The target is arsenate reductase (glutaredoxin) from Campylobacterales.

Target sequence: MIKIWHNNRCGKSRDGVKYLEEKGVEFEIFEYLKSDLKANDIKELISQLGITEIRDMMRTKEVAYKENNLKDSSLTQDEIIDIIINNPKLIERPVVINNNKAVIARPVEKIEEIL

Starting binder: NEEEYARRKARRAMERHRDYYVRRFGPRDLRRLRFRVERSGNYYIVYASDGRRYRIEMRIRAQ

The two are predicted to dock like this:
């Protein structure tokens, strides 16, 4: 099942939904800001994105980014994950997942990499 | 009628992805899901719920 981590107030996230609809695929919408995210959800997402730097999946301009000193290189990945689950707006959107692989659809055409 | 068709299409979509949903909910809970369907252009918007905390929103093609 294709899954999109969606925020309807975000234009790029809405573009991701429209892109998937135009492709004619069936997919699930996951409103991650309204869900009870766990540390394992973020660990799985990191693996699916294929990233080693967790900050590559984050919105560095969010207020929570500065307030939690997330640019501090002494923070461990587990510490950053705990901050993310308590501040899910920090997650860059949309995330699209298919076959255990994920992309951040910025630009929306990156979805093609995982179809 | 169209609503009955849309609900049948929604159930078929869930069955195509049964393993994904069985891992999340279990097979018994999957059978308890009820569908509400809306049409938006060439898509059905499918809301599946067990009337509790579990809620699924899907997009499936209408044609």
């Amino acid at each position: 099942m294709i899954k999109i981590w969606h925020n309807n107030r975000c234009g790029k996230s809405r573009d991701g939904v429209k892109y998937l609809e135009e492709k004619g695929v069936e997919f699930e919408i996951f409103e991650y800001l309204k869900s009870d995210l766990k540390a394992n959800d973020i660990k799985e997402l990191i693996s699916q994105l294929g990233i080693t730097e967790i900050r590559d999946m984050m919105r560095t301009k969010e207020v929570a980014y500065k307030e939690n000193n997330l640019k501090d290189s002494s923070l461990t990945q587990d510490e950053i994950i705990d901050i993310i689950i308590n501040n899910p707006k920090l997650i860059e959107r949309p995330v699209v997942i298919n076959n255990n692989k994920a992309v951040i659809a910025r630009p929306v055409e990156k979805i093609e990499e995982i179809l | 009628n169209e609503e009955e068709y849309a609900r049948r299409k929604a159930r078929r979509a869930m069955e195509r992805h049964r393993d994904y949903y069985v891992r999340r909910f279990g097979p018994r809970d999957l059978r308890r899901l009820r569908f509400r369907v809306e049409r938006s252009g060439n898509y059905y918007i499918v809301y599946a719920s067990d009337g509790r905390r579990y809620r699924i929103e899907m997009r499936i093609r209408a044609q």

Nothing here was measured, and all structures and effects on binding are a model's predictions.

## Mutant 1

R61P, in the binder's third strand, is predicted to be beneficial. Arg61 rests only against target Gly24, whereas proline lies along Gly24, Val25 and Glu26, so its compact ring may fit this loop better. Binder Tyr20 and Tyr21 also gain hydrogen bonds to target Lys3 and Glu28, respectively, although binder Ile60 loses contact with Glu26. This mutant becomes the parent sequence.

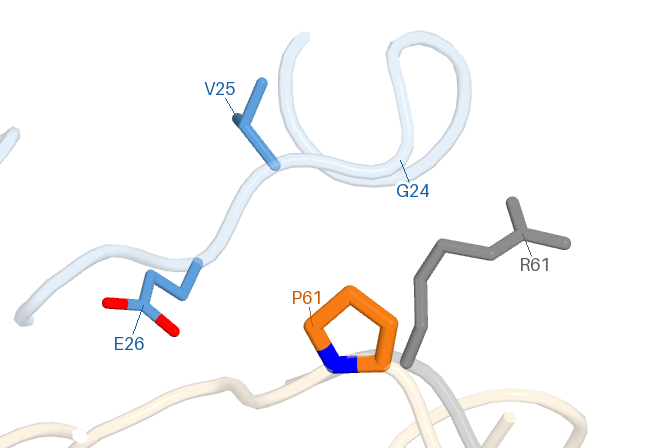
R61P beside target Gly24, Val25 and Glu26, with the old side chain in gray, the new one in orange and target residues in blue. Dashes in these pictures mark polar contacts in a single prediction; some don't hold up in repeat predictions, and the text doesn't count them.

## Mutant 2

I45A is predicted to be neutral. Neither isoleucine nor alanine at this site in the binder's second strand makes lasting contact with the target, and binder Tyr43 loses its contact with target Phe27 at no evident cost. Ile45 stays.

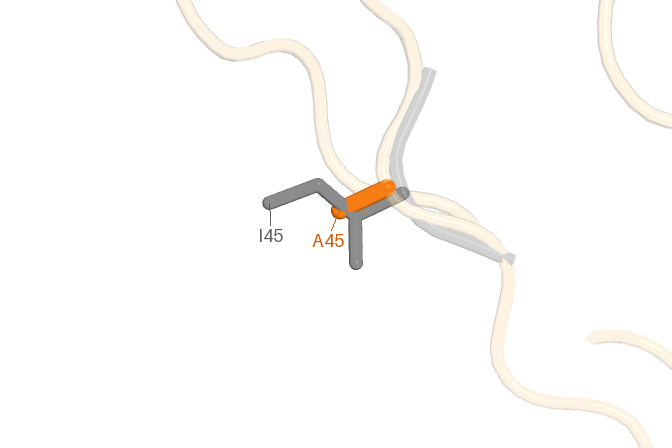
I45A, with no target residue close enough to draw.

## Mutant 3

H17F/Y21F, in the binder's first helix, ranks far lower, and the model cannot place it reliably. In the parent sequence, His17 hydrogen-bonds to target Glu26 and the Met1 backbone, and Tyr21 to target Glu28. Phenylalanine can make none of these bonds, a plausible cause, though the changes are not separated. Both are dropped.

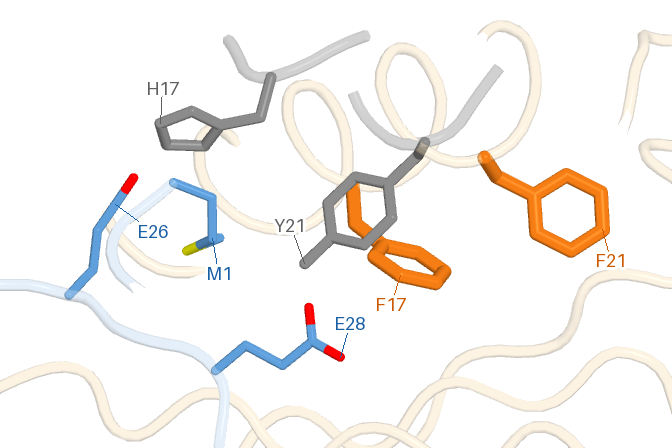
H17F/Y21F overlaid on the parent pose, near target Met1, Glu26 and Glu28.

## Mutant 4

A13V/R59K/P61Y is predicted to destabilize the complex severely and is discarded. Its binding mode is uncertain. Binder Ala13 only grazes target Glu26, but Arg59 forms a salt bridge with target Glu21 and lies against Phe27 and Ile29, while Pro61 fits the Gly24 loop. A shorter cation or a bulky aromatic ring could disturb these sites.

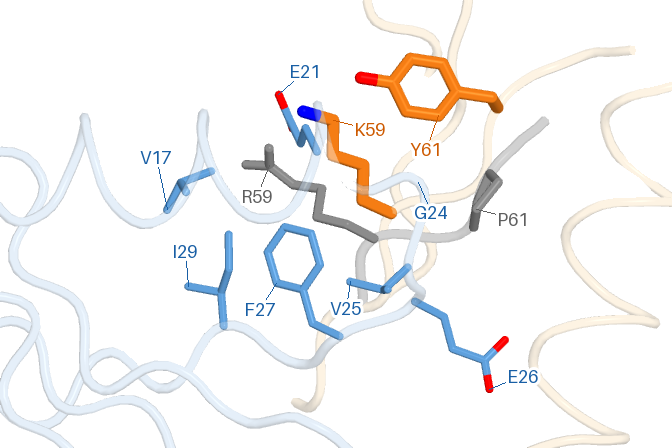
R59K and P61Y overlaid on the parent pose, near target Glu21, Gly24, Phe27 and Ile29.

## Mutant 5

For E57P/R59M/P61E, the predicted effect is strongly deleterious, with no dependable placement. The binder's third strand normally pairs with a target strand through backbone hydrogen bonds, from Glu57 to target Ile29 and from Arg59 to target Phe27. Proline lacks the amide hydrogen used in such pairing, methionine cannot form a salt bridge, and Glu61 would bring negative charge near target Glu26. Any of these could contribute, and none is kept.

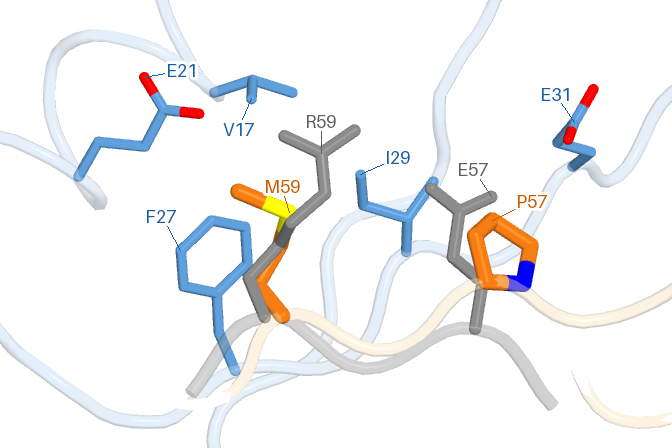
R59M and E57P with target Glu21, Phe27, Ile29 and Glu31.

## Mutant 6

K9R ranks level with the parent sequence. The change preserves a positive charge in the binder's first helix, and neither side chain engages the target consistently in this background. Lys9 is retained.

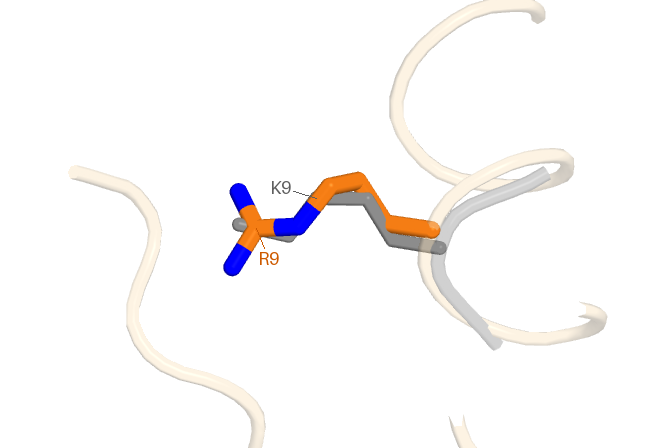
K9R, with no target residue within drawing distance.

## Mutant 7

Y43L/E57W/M58Y ranks far below the parent sequence and is set aside, with its position on the target unresolved. Leucine removes the hydroxyl through which binder Tyr43 bonds to the backbone of target Glu21 and Val25. The other changes put large rings on the pairing strand, where Glu57 meets target Ile29 and Met58 brushes Met1, Phe27 and Glu28. Their separate effects are unknown.

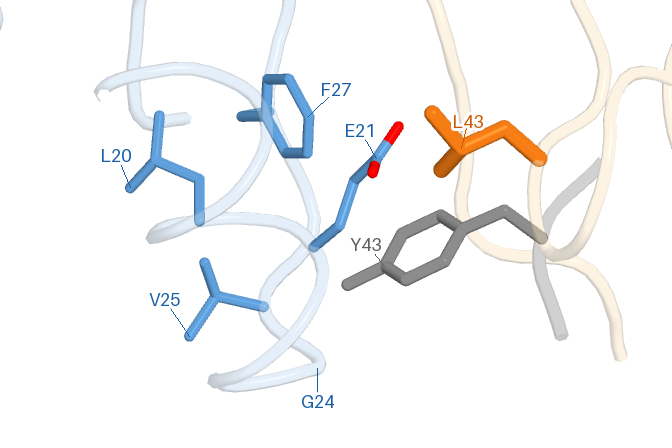
Y43L with target Leu20, Glu21, Gly24, Val25 and Phe27.

## Mutant 8

D29N/Y43V is predicted to stabilize the complex and becomes the parent sequence. Position 29, in the binder's second helix, stays clear of the target. Val43 touches only target Glu21, giving up the tyrosine's hydrogen bonds and its packing against Gly24, Val25 and Phe27. Binder Tyr20 also loses its bond to target Glu28.

These losses do not explain the gain. Valine's preference for strands, or removing a negative charge from a binder facing an acidic surface, might help.

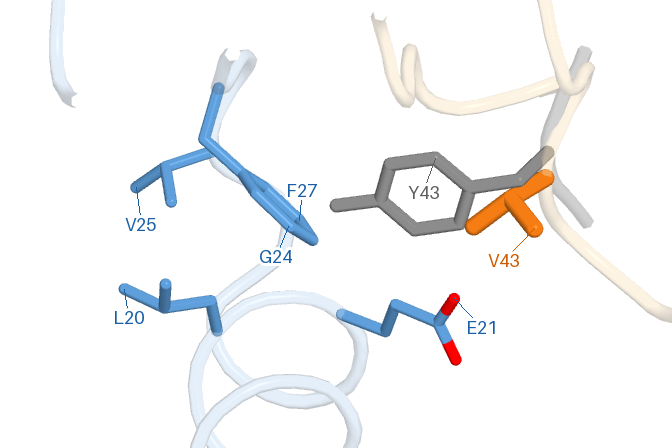
Y43V with target Leu20, Glu21, Gly24, Val25 and Phe27.

## Mutant 9

Y20E is predicted to be strongly deleterious and is not adopted. Binder Tyr20 rests on target Met1, whereas glutamate finds no steady partner. The binder shifts: His17 leaves target Met1 and Tyr21 loses its bond to target Glu28. New contacts, including a salt bridge from binder Lys9 to target Glu26, do not compensate. In this background, the ring may help seat the helix.

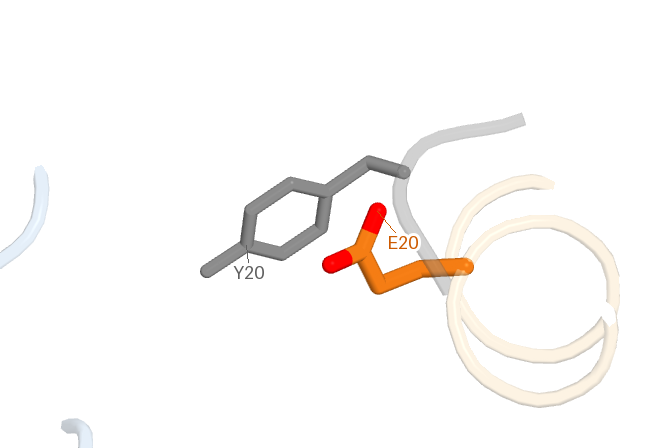
Y20E with the old binder overlaid on the new pose and no target residue close enough to draw.

## Mutant 10

The prediction for M58I is neutral. Isoleucine sits more firmly against target Met1 and Glu28 than methionine does. Binder Lys9, Ala13 and Tyr20 also pick up contacts with target Glu26, Met1 and Lys3, respectively. The added contact brings no clear advantage, so Met58 remains.

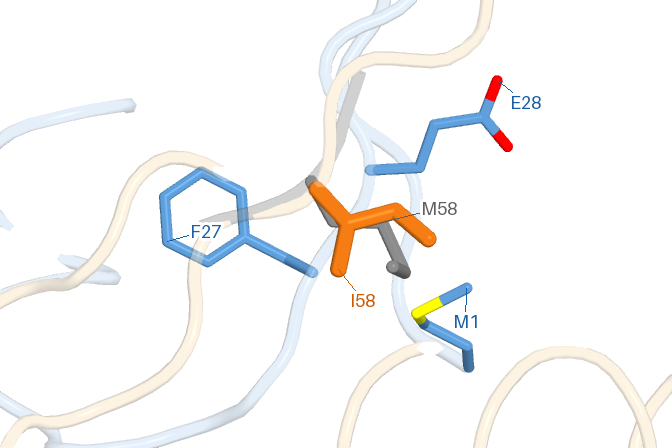
M58I with target Met1, Phe27 and Glu28.

## Mutant 11

R59M ranks much lower and is rejected. Binder Met59 keeps the backbone hydrogen bond to target Phe27 and lies against Glu21, Phe27 and Ile29, but cannot form the salt bridge with Glu21. Strand pairing and hydrophobic contact appear insufficient without arginine's charged head group.

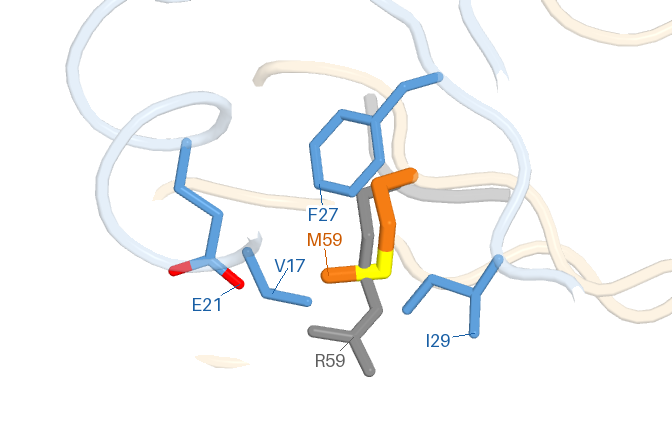
R59M with target Val17, Glu21, Phe27 and Ile29.

## Mutant 12

R59K is predicted to destabilize the complex markedly, so Arg59 stays. Binder Lys59 preserves the salt bridge to target Glu21, the backbone bond to Phe27 and the packing against Phe27 and Ile29. The contacts therefore do not explain the drop. Together with the methionine result, this suggests that the site needs more than charge, perhaps arginine's reach or its flat guanidinium group.

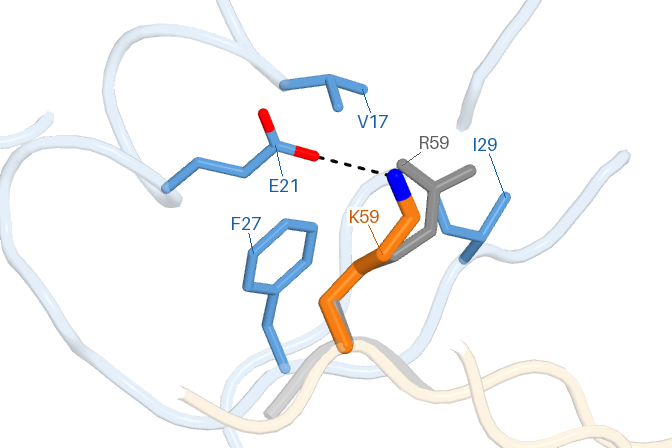
R59K with target Val17, Glu21, Phe27 and Ile29.

## Mutant 13

With Y21H/E57F/P61K, the binder ranks far lower and has no trustworthy placement. The shorter His21 may not reach target Glu28 as tyrosine does, and Lys61 removes the ring that fits the target's Gly24 loop. Phe57 removes a negative charge near target Glu31 but adds bulk beside Ile29. No single change can be blamed, and none is carried forward.

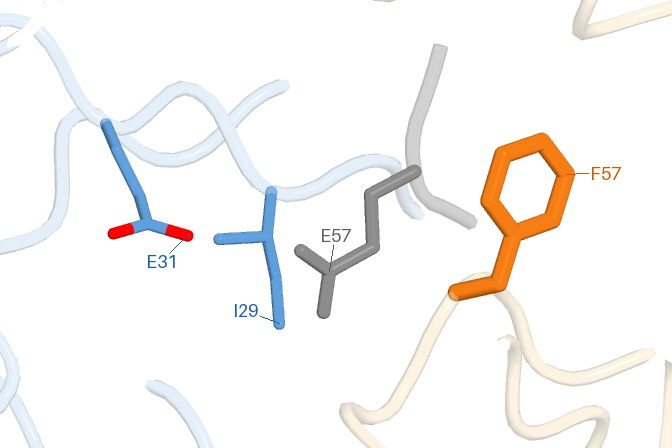
E57F with target Ile29 and Glu31.

## Mutant 14

A13N/R16N/M58L is predicted to be deleterious and is dropped. Binder Asn13 only skims target Met1 and Glu26, and Leu58 settles against target Glu28. Asn16 loses the salt bridge that arginine makes with target Glu26. That loss is a plausible cause, although it is not tested alone.

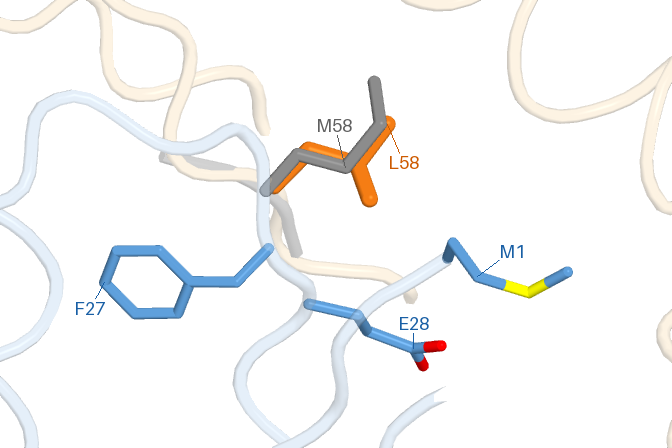
M58L with target Met1, Phe27 and Glu28.

## Mutant 15

K9R/Y20E/M58F ranks higher and becomes the parent sequence. Binder Arg9 now lies against target Glu26 and forms a salt bridge with it. Glu20 pairs with target Lys3, despite the nearby negative charge of Glu28. Phe58 covers target Met1 and Glu28, which methionine only brushes, and binder Tyr21 gains packing against Glu28.

Individually, K9R is predicted to be neutral and Y20E strongly deleterious, so context matters. Phe58 may replace the aromatic contact with Met1 that Tyr20 supplied, freeing position 20 for a salt bridge, but no mutant isolates its effect.

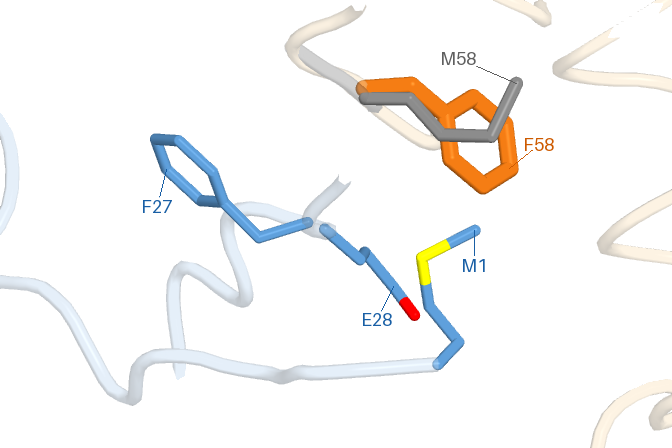
M58F with target Met1, Phe27 and Glu28.

## Mutant 16

E4D/D19G/Y44T is predicted to be beneficial, and all three changes enter the parent sequence. Positions 4 and 19 lie in the binder's first helix and position 44 in its second strand. None holds a contact with the target before or after, so the interface offers no explanation. An effect on the binder's fold or net charge is possible.

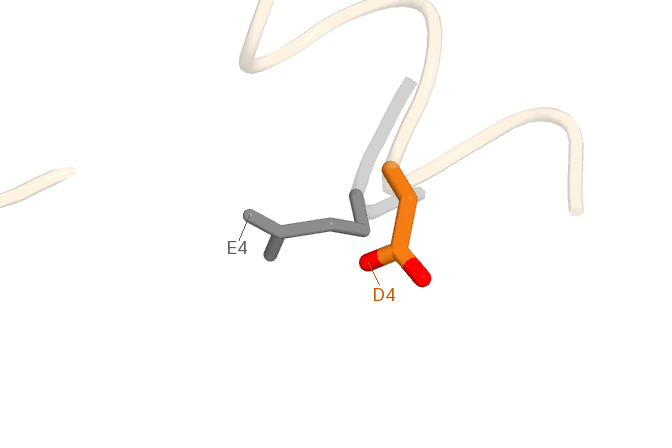
E4D, with no target residue near enough to show.

## Mutant 17

A strongly deleterious effect is predicted for E20Q/Y21N/R24W, which the model cannot position with confidence. The changes remove the charges behind the salt bridges from binder Glu20 to target Lys3 and from binder Arg24 to target Glu28. They also shorten residue 21, whose tyrosine bonds to Glu28. Dismantling this polar network probably unseats the helix, and the mutant is discarded.

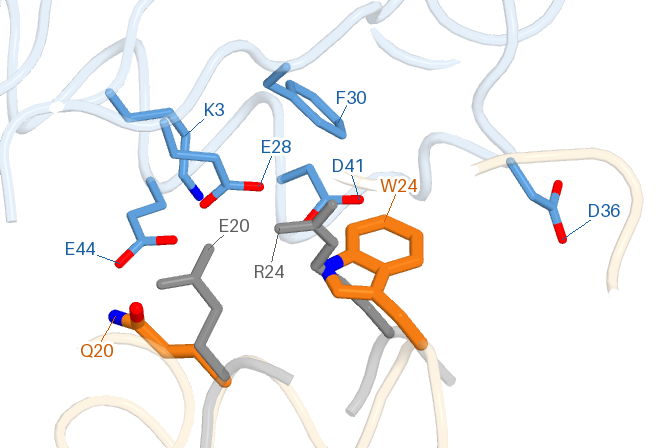
R24W and E20Q overlaid on the parent pose, near target Lys3, Glu28 and Phe30.

## Mutant 18

N1S/N42R leaves the ranking essentially unchanged. Both sites are in binder loops, and position 1 stays away from the target. Arg42 comes within reach of target Glu21 and Glu22, unlike asparagine, but makes only glancing contact despite the complementary charge. Neither change is kept.

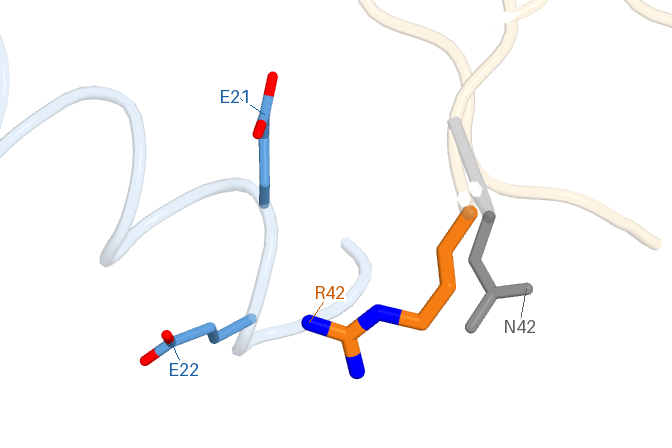
N42R with target Glu21 and Glu22.

## Mutant 19

R9E is predicted to destabilize the complex. Binder Glu9 still lies against target Glu26, but like charges now meet where there was a salt bridge. Binder Arg55 also loses its salt bridge with target Glu31. Repulsion at Glu26 is a likely contributor, and Arg9 is retained.

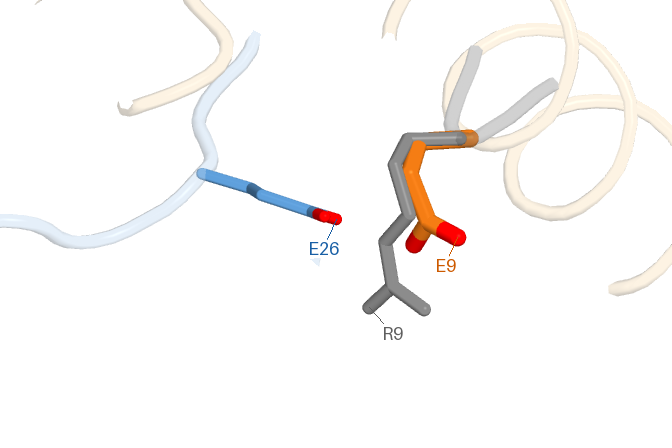
R9E with target Glu26.

## Final design

The best design is mutant 16, which carries E4D/K9R/D19G/Y20E/D29N/Y43V/Y44T/M58F/R61P. It ranks far higher than the starting binder, and its interface is predicted with confidence.

Final binder: NEEDYARRRARRAMERHRGEYVRRFGPRNLRRLRFRVERSGNVTIVYASDGRRYRIEFRIPAQ

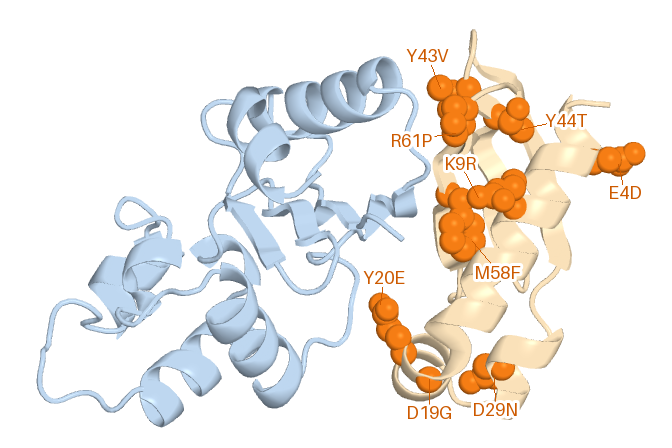
The final complex, with the target in pale blue, the binder in pale orange and side chains that differ from the start as orange spheres.

The predictions favor a binder that pairs a strand with target Phe27 and Ile29, through the backbone of binder positions 59 and 57, and complements the surrounding glutamates. The clearest requirement is arginine at 59, facing target Glu21. Proline at 61 suits the target's Gly24 loop. Phenylalanine at 58, over target Met1 and Glu28, and valine at 43, beside Glu21, are favored as parts of combinations.

On the binder's helix, the predictions favor arginine at 9 facing target Glu26. Combined changes also support keeping polar side chains at 17, 21 and 24: histidine for the target's Met1 backbone, and tyrosine and arginine for Glu28. Glutamate at 20 suits target Lys3, but is favored only alongside Arg9 and Phe58.

The changes to avoid are lysine or methionine at 59, an acid at 9, glutamate at 20 on its own and, less certainly, proline at 57 or removal of the helix's polar contacts.